Researcher: The site on this Hpt domain-containing protein from Eisenbergiella tayi is a helical surface where greasy side chains lie among charged ones. A binder has to cover the first kind while accommodating the second, and stripping water from a charge is costly.

The target sequence is: MKFLKMVLKDTSFKDLCDAMEEQDYEKAFRAVHTLKGVLLNLGLTVQGRYAAALTEALRGRQENEEIKPLFTQLVSSYGEMCSAIKELAETSETGGIQNG

The starting design, an 81-residue minibinder, is: SSEEAAKRLAEILKRGTEKIMEYAKKKGLPPEEVIEMFLDFLGEAMKEYGPGVPDDEAFRLYIRAIKYFLELLEKYEEEQQ

Here is the predicted structure of the unmutated complex.
Amino acid sequence: MKFLKMVLKDTSFKDLCDAMEEQDYEKAFRAVHTLKGVLLNLGLTVQGRYAAALTEALRGRQENEEIKPLFTQLVSSYGEMCSAIKELAETSETGGIQNG
Amino acid sequence: SSEEAAKRLAEILKRGTEKIMEYAKKKGLPPEEVIEMFLDFLGEAMKEYGPGVPDDEAFRLYIRAIKYFLELLEKYEEEQQ
């Protein structure tokens, strides 16, 4: 849970948002490439895969039809992770078995 | 009209974000919970009110909502310290 806050407040995510709004695909590529590294380093594999896909879509540094859906999927994946973690925490307090 | 749909989406995103922050402040929610609420809200709002908005405009409104939320969240965290 604390990793989600760290990722959303990370400068690379803010830079990515700014770049997307400005349609500055050079800046967007640099930001998402850094963000991918952050996500993978934190063990956020699903989010890291979305960031990697967006990195590849932005490698050409120009608009294409994959960019917006991939960015949206990346953001949406944070919400899905949050919901899953919250459900586990509510049902799996200290007394639960977490061997799975 | 698409202009009316875009105006409605913008209003929903702004008002909903502000109400999430008002609720969080009233309840003293930890920032991680506020983030979860916002992301759930954002997804539902785009699903419900995004149809009818031109793709580029809907995306800009989506990005602006995220940026606005992050600004409000930063202030929220400062106020709790």

How do the two meet?

Modeller: Through the binder's second and third helices. All the structures and binding effects here come from computation, not measurement. Each variant mutates the binder and is compared with the running best, initially the starting design.

Researcher: Take D40A, in helix 2. The aspartate only grazes the target's G79.

Modeller: The mutation is computed to be neutral, so the starting design stays. Alanine makes no lasting contact, though the binder's E32 picks up the target's K2. The aspartate probably contributes little.

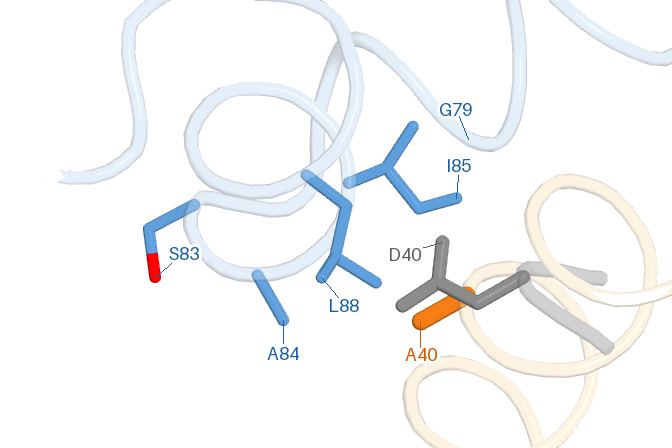
D40A near the target's G79 and S83, with the old side chain in gray, the new one in orange and target residues in blue. These views use one predicted model apiece and draw its polar contacts as dashes; the description keeps to bonds found in a majority of the models.

Researcher: What about L39E? That helix 2 leucine rests against the target's Y78 and G79.

Modeller: It is computed to be unfavorable, and the variant has no reliable placement on the target. A carboxylate would presumably lose water against this nonpolar patch without finding a charged partner.

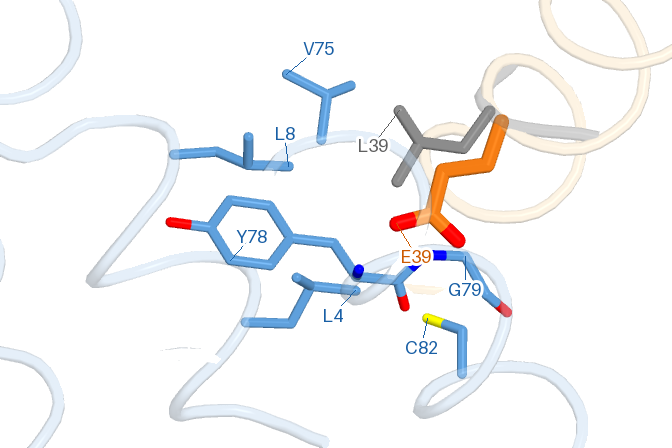
L39E, overlaid on the earlier pose, with the target's L4, L8, V75, Y78 and G79.

Researcher: And L39M, replacing the same leucine beside the target's Y78 and G79?

Modeller: The computed effect is negligible, and leucine stays. Methionine keeps the target's G79 and trades Y78 for V75, which suggests that another nonpolar side chain of similar size can serve.

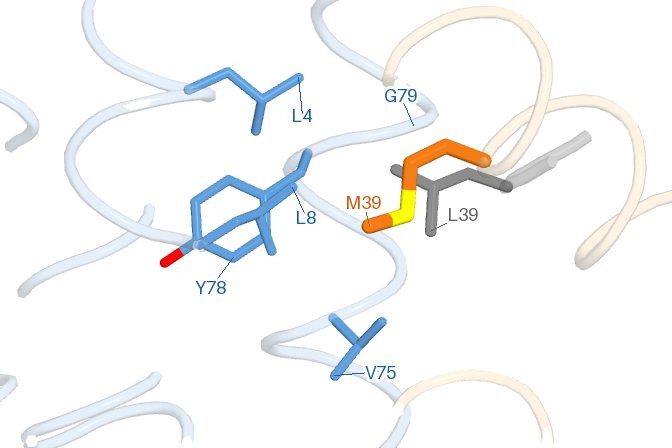
L39M among the target's V75, Y78 and G79.

Researcher: In helix 3, I63 touches the target's C17, M20, E21 and F71. What does I63K do?

Modeller: That one is computed to be strongly unfavorable, with no trustworthy binding arrangement. Lysine might pair with the target's E21, but the other neighbors are nonpolar, and burying a charge among them likely costs more than pairing returns.

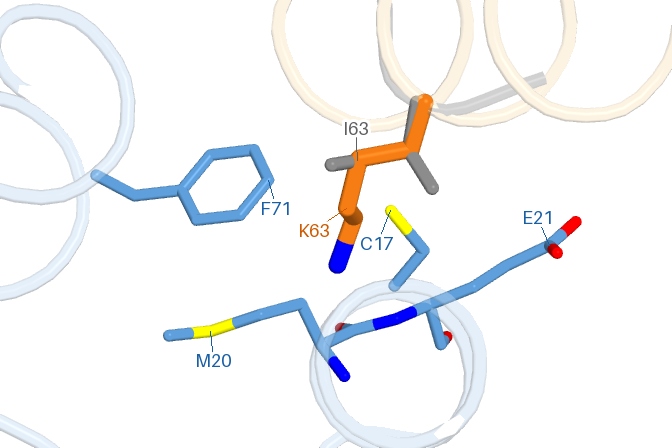
I63K, overlaid on the earlier pose, with the target's C17, M20, E21 and F71.

Researcher: Consider P31R with Y62M. The helix 2 proline lies against the target's K5, and the helix 3 tyrosine against its F71, T72 and V75.

Modeller: Together they are computed to be highly unfavorable, and the complex becomes uncertain. Arginine could repel the target's K5, and methionine lacks the tyrosine's broad ring, but the two effects cannot be separated.

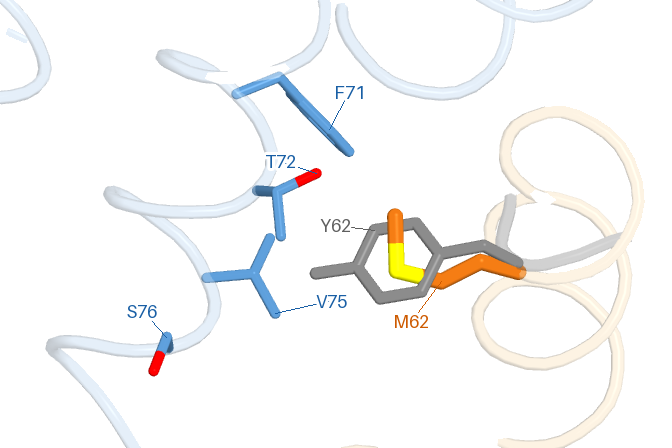
Y62M, overlaid on the earlier pose, with the target's F71, T72 and V75.

Researcher: Then Y62F alone, at that same contact with the target's F71, T72 and V75?

Modeller: Removing the hydroxyl is computed to be unfavorable, and leaves the docking in doubt. The ring alone seems insufficient. The tyrosine shows no hydrogen bond to the target, so its contacts do not explain why.

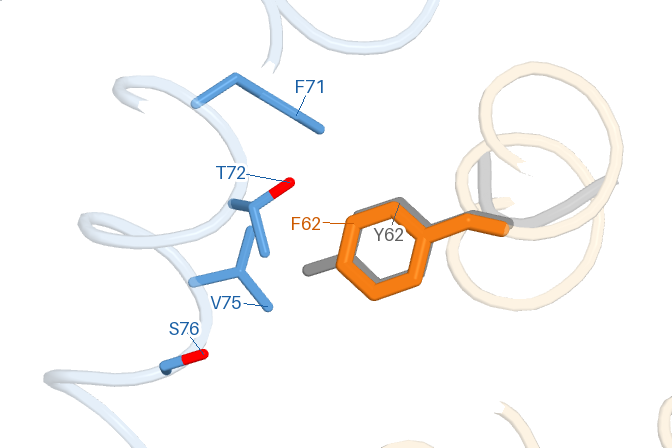
Y62F beside the target's F71, T72, V75 and S76.

Researcher: Back to the leucine on the target's Y78 and G79. How does L39A fare?

Modeller: It is computed to be very unfavorable, with no dependable pose. Alanine probably leaves a gap. Taken together, the variants here suggest a need for nonpolar bulk, which methionine supplies and glutamate's short hydrocarbon stretch only partly provides.

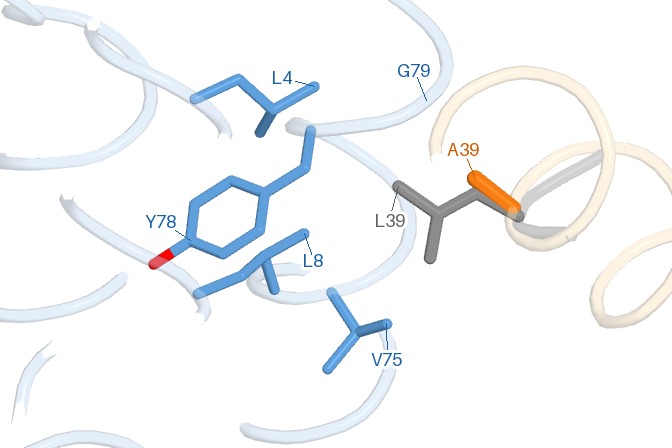
L39A, overlaid on the earlier pose, with the target's V75, Y78 and G79.

Researcher: K67, in helix 3, leans on the target's C17 and forms salt bridges with its D18 and E21. What happens with K67R?

Modeller: The swap is computed to be unfavorable, and no clear binding mode emerges. Since the charge is unchanged, shape may matter: arginine's wide, flat tip may fit poorly where lysine's compact amine reaches both acids.

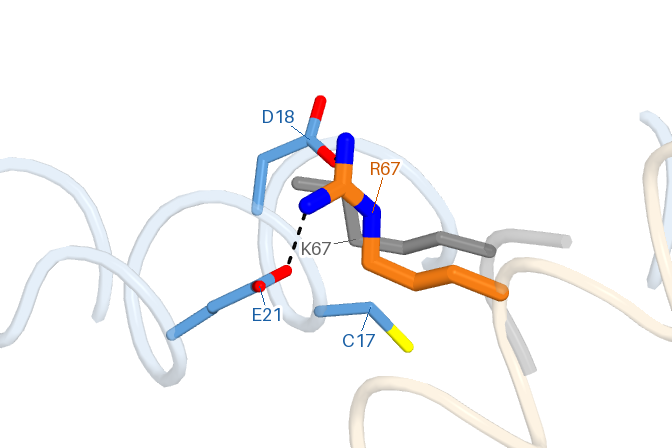
K67R with the target's C17, D18 and E21.

Researcher: And I63V, at the isoleucine touching the target's C17, M20, E21 and F71?

Modeller: This mutation is computed to be favorable, and the variant becomes the running best. Valine keeps the target's C17 and E21 but leaves M20 and F71. The binder's I66 gains the target's F71 and its I35 gains C82, while its E32 and I35 lose the target's K5. A smaller side chain that remains nonpolar may let the helices settle differently.

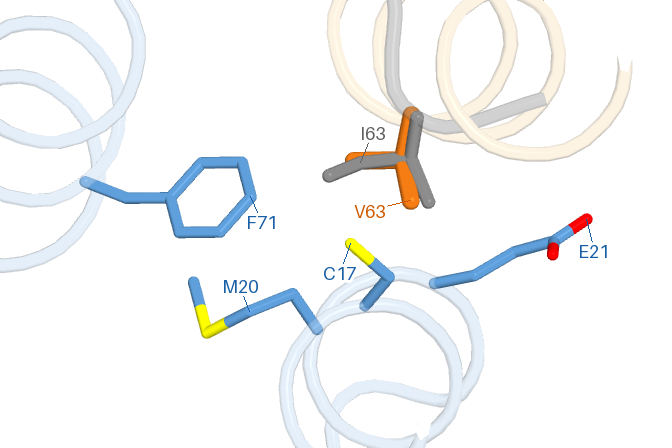
I63V with the target's C17, M20, E21 and F71.

Researcher: In that design, E36 of helix 2 hydrogen-bonds to the target's S83 and forms a salt bridge with its K86. What about E36A?

Modeller: Alanine is computed to be favorable, so it joins V63 in the running best. It sits against the target's C82, and the binder's I35 regains the target's K5 while its E77 nestles against K9. Exposed polar bonds compete with water and may be worth less than a close nonpolar fit. Alanine also suits a helix.

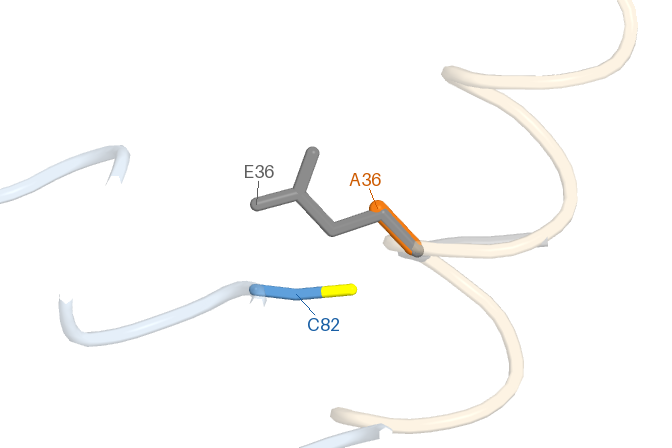
E36A beside the target's C82, with the old binder overlaid on the new pose.

Researcher: I66, in helix 3, now meets the target's F13, F71 and V75. How does I66T compare?

Modeller: It is computed to be sharply unfavorable, and the binder's position is no longer well defined. Threonine is branched like isoleucine but smaller and polar, so it likely underfills this greasy patch and buries a hydroxyl.

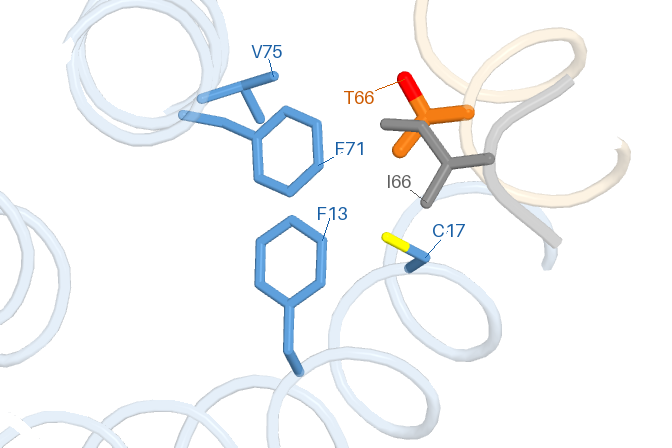
I66T among the target's F13, C17, F71 and V75.

Researcher: What of G43P? This helix 2 glycine has no persistent contact with the target.

Modeller: The change is computed to be favorable and is carried forward. Proline makes no steady contact either, but the binder's V63 reaches the target's M20 and its P31 loses K5. Proline often bends a helix, so an indirect change of shape is possible, though the contacts do not establish a cause.

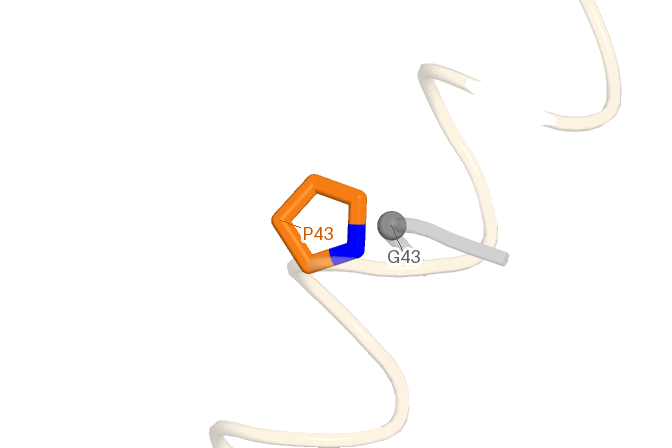
G43P, with no target residue close enough to be drawn.

Researcher: D40 now just brushes the target's S83. What does D40E do?

Modeller: It is computed to make little difference, and aspartate stays. The longer glutamate forms a salt bridge with the target's K86, apparently too exposed to pay off. With alanine also neutral, this position looks tolerant.

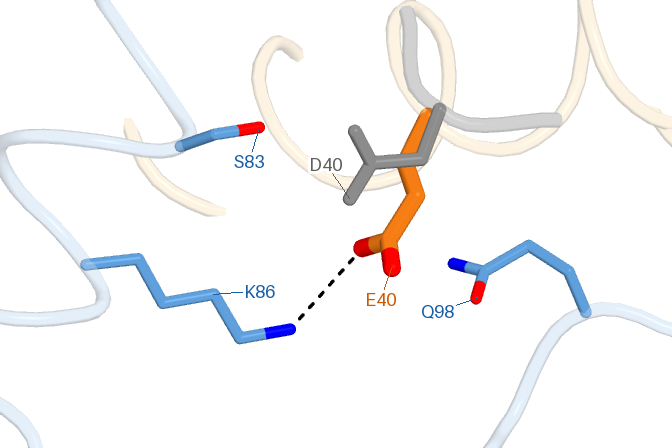
D40E near the target's S83 and K86.

Researcher: And M37W, at a helix 2 methionine that makes no regular contact with the target?

Modeller: The computed result is essentially unchanged, so methionine remains. Tryptophan finds no stable partner on the target either, and extra bulk presumably offers little without a surface to cover.

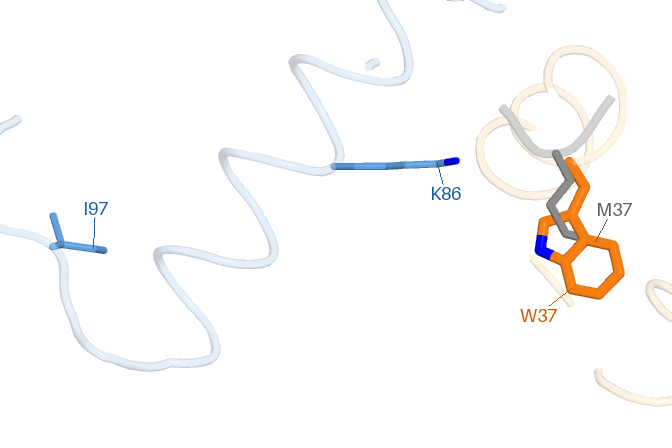
M37W with the target's K86 and I97.

Researcher: Take R60M with E77R, both in helix 3. The arginine skims the target's E21, while the glutamate lies along its K5 and K9 and forms salt bridges with both.

Modeller: The pair is computed to be unfavorable. M60 contacts the target's E21, and R77 still touches K5, but the salt bridges are gone. The binder's E32 gains the target's I85, and its I35 loses K5. Placing a positive charge beside lysines is a plausible cost, as is removing one near a glutamate, but neither is isolated.

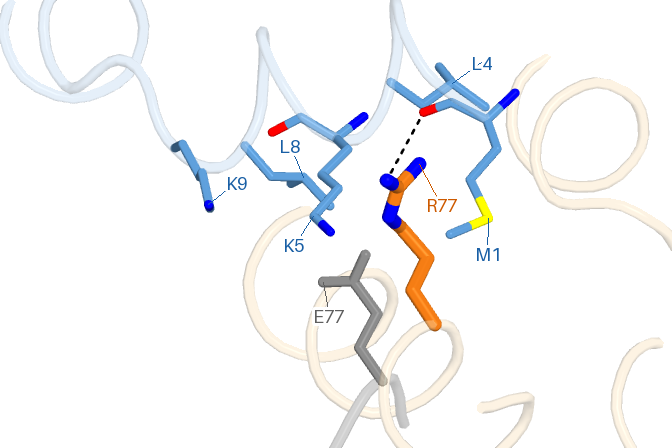
E77R with the target's K5 and K9.

Researcher: What about D55E with E74D? In helix 3, D55 lightly touches the target's K68, and E74 has no sustained contact.

Modeller: This combination is computed to be favorable, and both mutations enter the running best. E55 has no steady target contact, whereas D74 forms a salt bridge with the target's K9. The binder's E77 no longer lies along that lysine but keeps its salt bridge. The shorter acid may be better aimed, though neither mutation can take the credit alone.

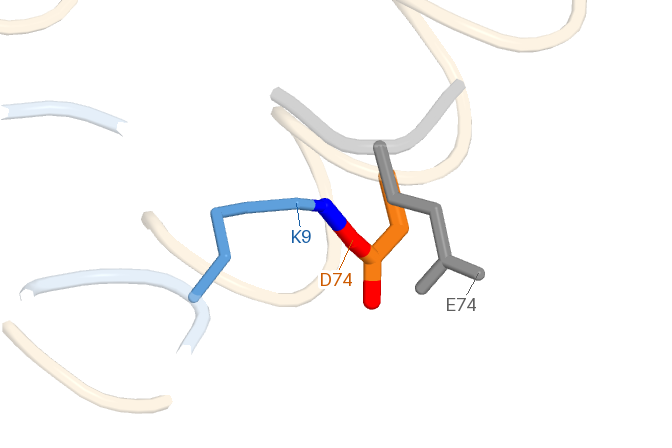
E74D beside the target's K9.

Researcher: And D56K with R64M, also in helix 3? D56 forms a salt bridge with the target's K68, and R64 both rests on and pairs with its E21.

Modeller: The two are computed to be strongly unfavorable. K56 makes only glancing contact with the target's E63 and K68, and M64 stays against E21 without a charge to offer. Losing both salt bridges and bringing lysine near lysine probably explains it, in unknown shares.

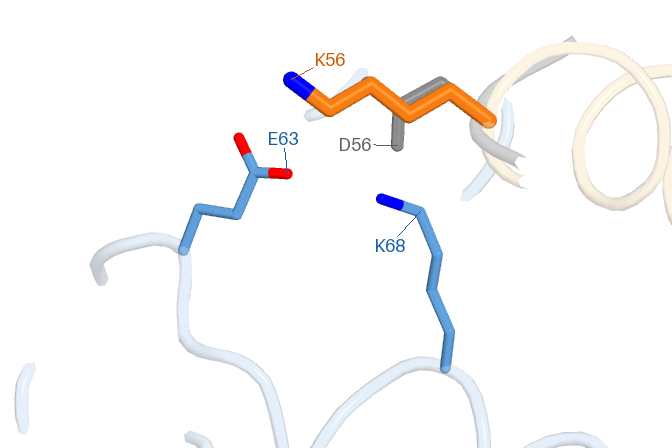
D56K near the target's E63 and K68.

Researcher: How about R60D? That arginine makes only faint contact with the target's E21 and Q23.

Modeller: Reversing its charge is computed to be highly unfavorable, with no convincing pose. Aspartate may repel the target's E21 or destabilize the helix. Charge acts at a distance, so faint contact need not mean freedom to mutate.

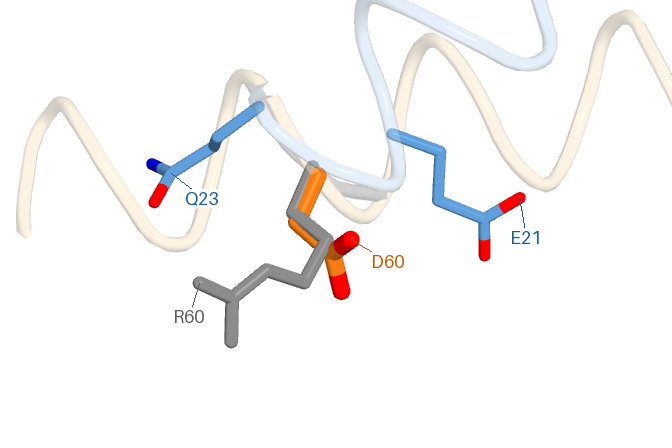
R60D, overlaid on the earlier pose, with the target's E21 and Q23.

Researcher: Which design comes out best overall?

Modeller: The one carrying E36A, G43P, D55E, I63V and E74D. It is computed to be far more favorable than the start, and its interface is predicted with confidence.

Its sequence is: SSEEAAKRLAEILKRGTEKIMEYAKKKGLPPEEVIAMFLDFLPEAMKEYGPGVPEDEAFRLYVRAIKYFLELLDKYEEEQQ

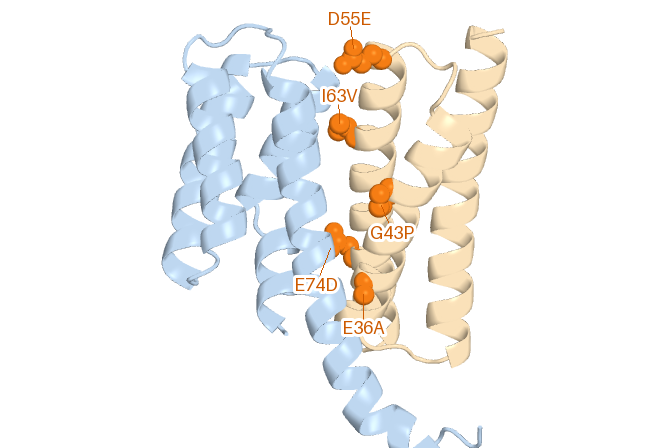
The final complex, with the target in pale blue, the binder in pale orange and side chains that differ from the start as orange spheres.

Researcher: So what does this target want from a binder?

Modeller: The predictions favor a well-fitted nonpolar center. On the binder, that means leucine or methionine at 39 against the target's Y78 and G79, tyrosine at 62, and isoleucine at 66 against the target's F13, F71 and V75. Smaller nonpolar residues suit 63 and 36, valine and alanine respectively, and proline at 43 seems to help indirectly. The binder's I35, F59 and L70 also line the interface, but their alternatives are untested.

Around that center, the predictions favor complementary charges: the binder's K67 and R64 toward the target's D18 and E21, D56 toward its K68, and D74 and E77 toward its K5 and K9 region. Apart from K67, that evidence comes from paired mutations. Positions 37 and 40 appear forgiving. The predictions disfavor charge at 39 or 63, too little bulk at 39, threonine at 66 and an acid at 60, and even the conservative swaps Y62F and K67R.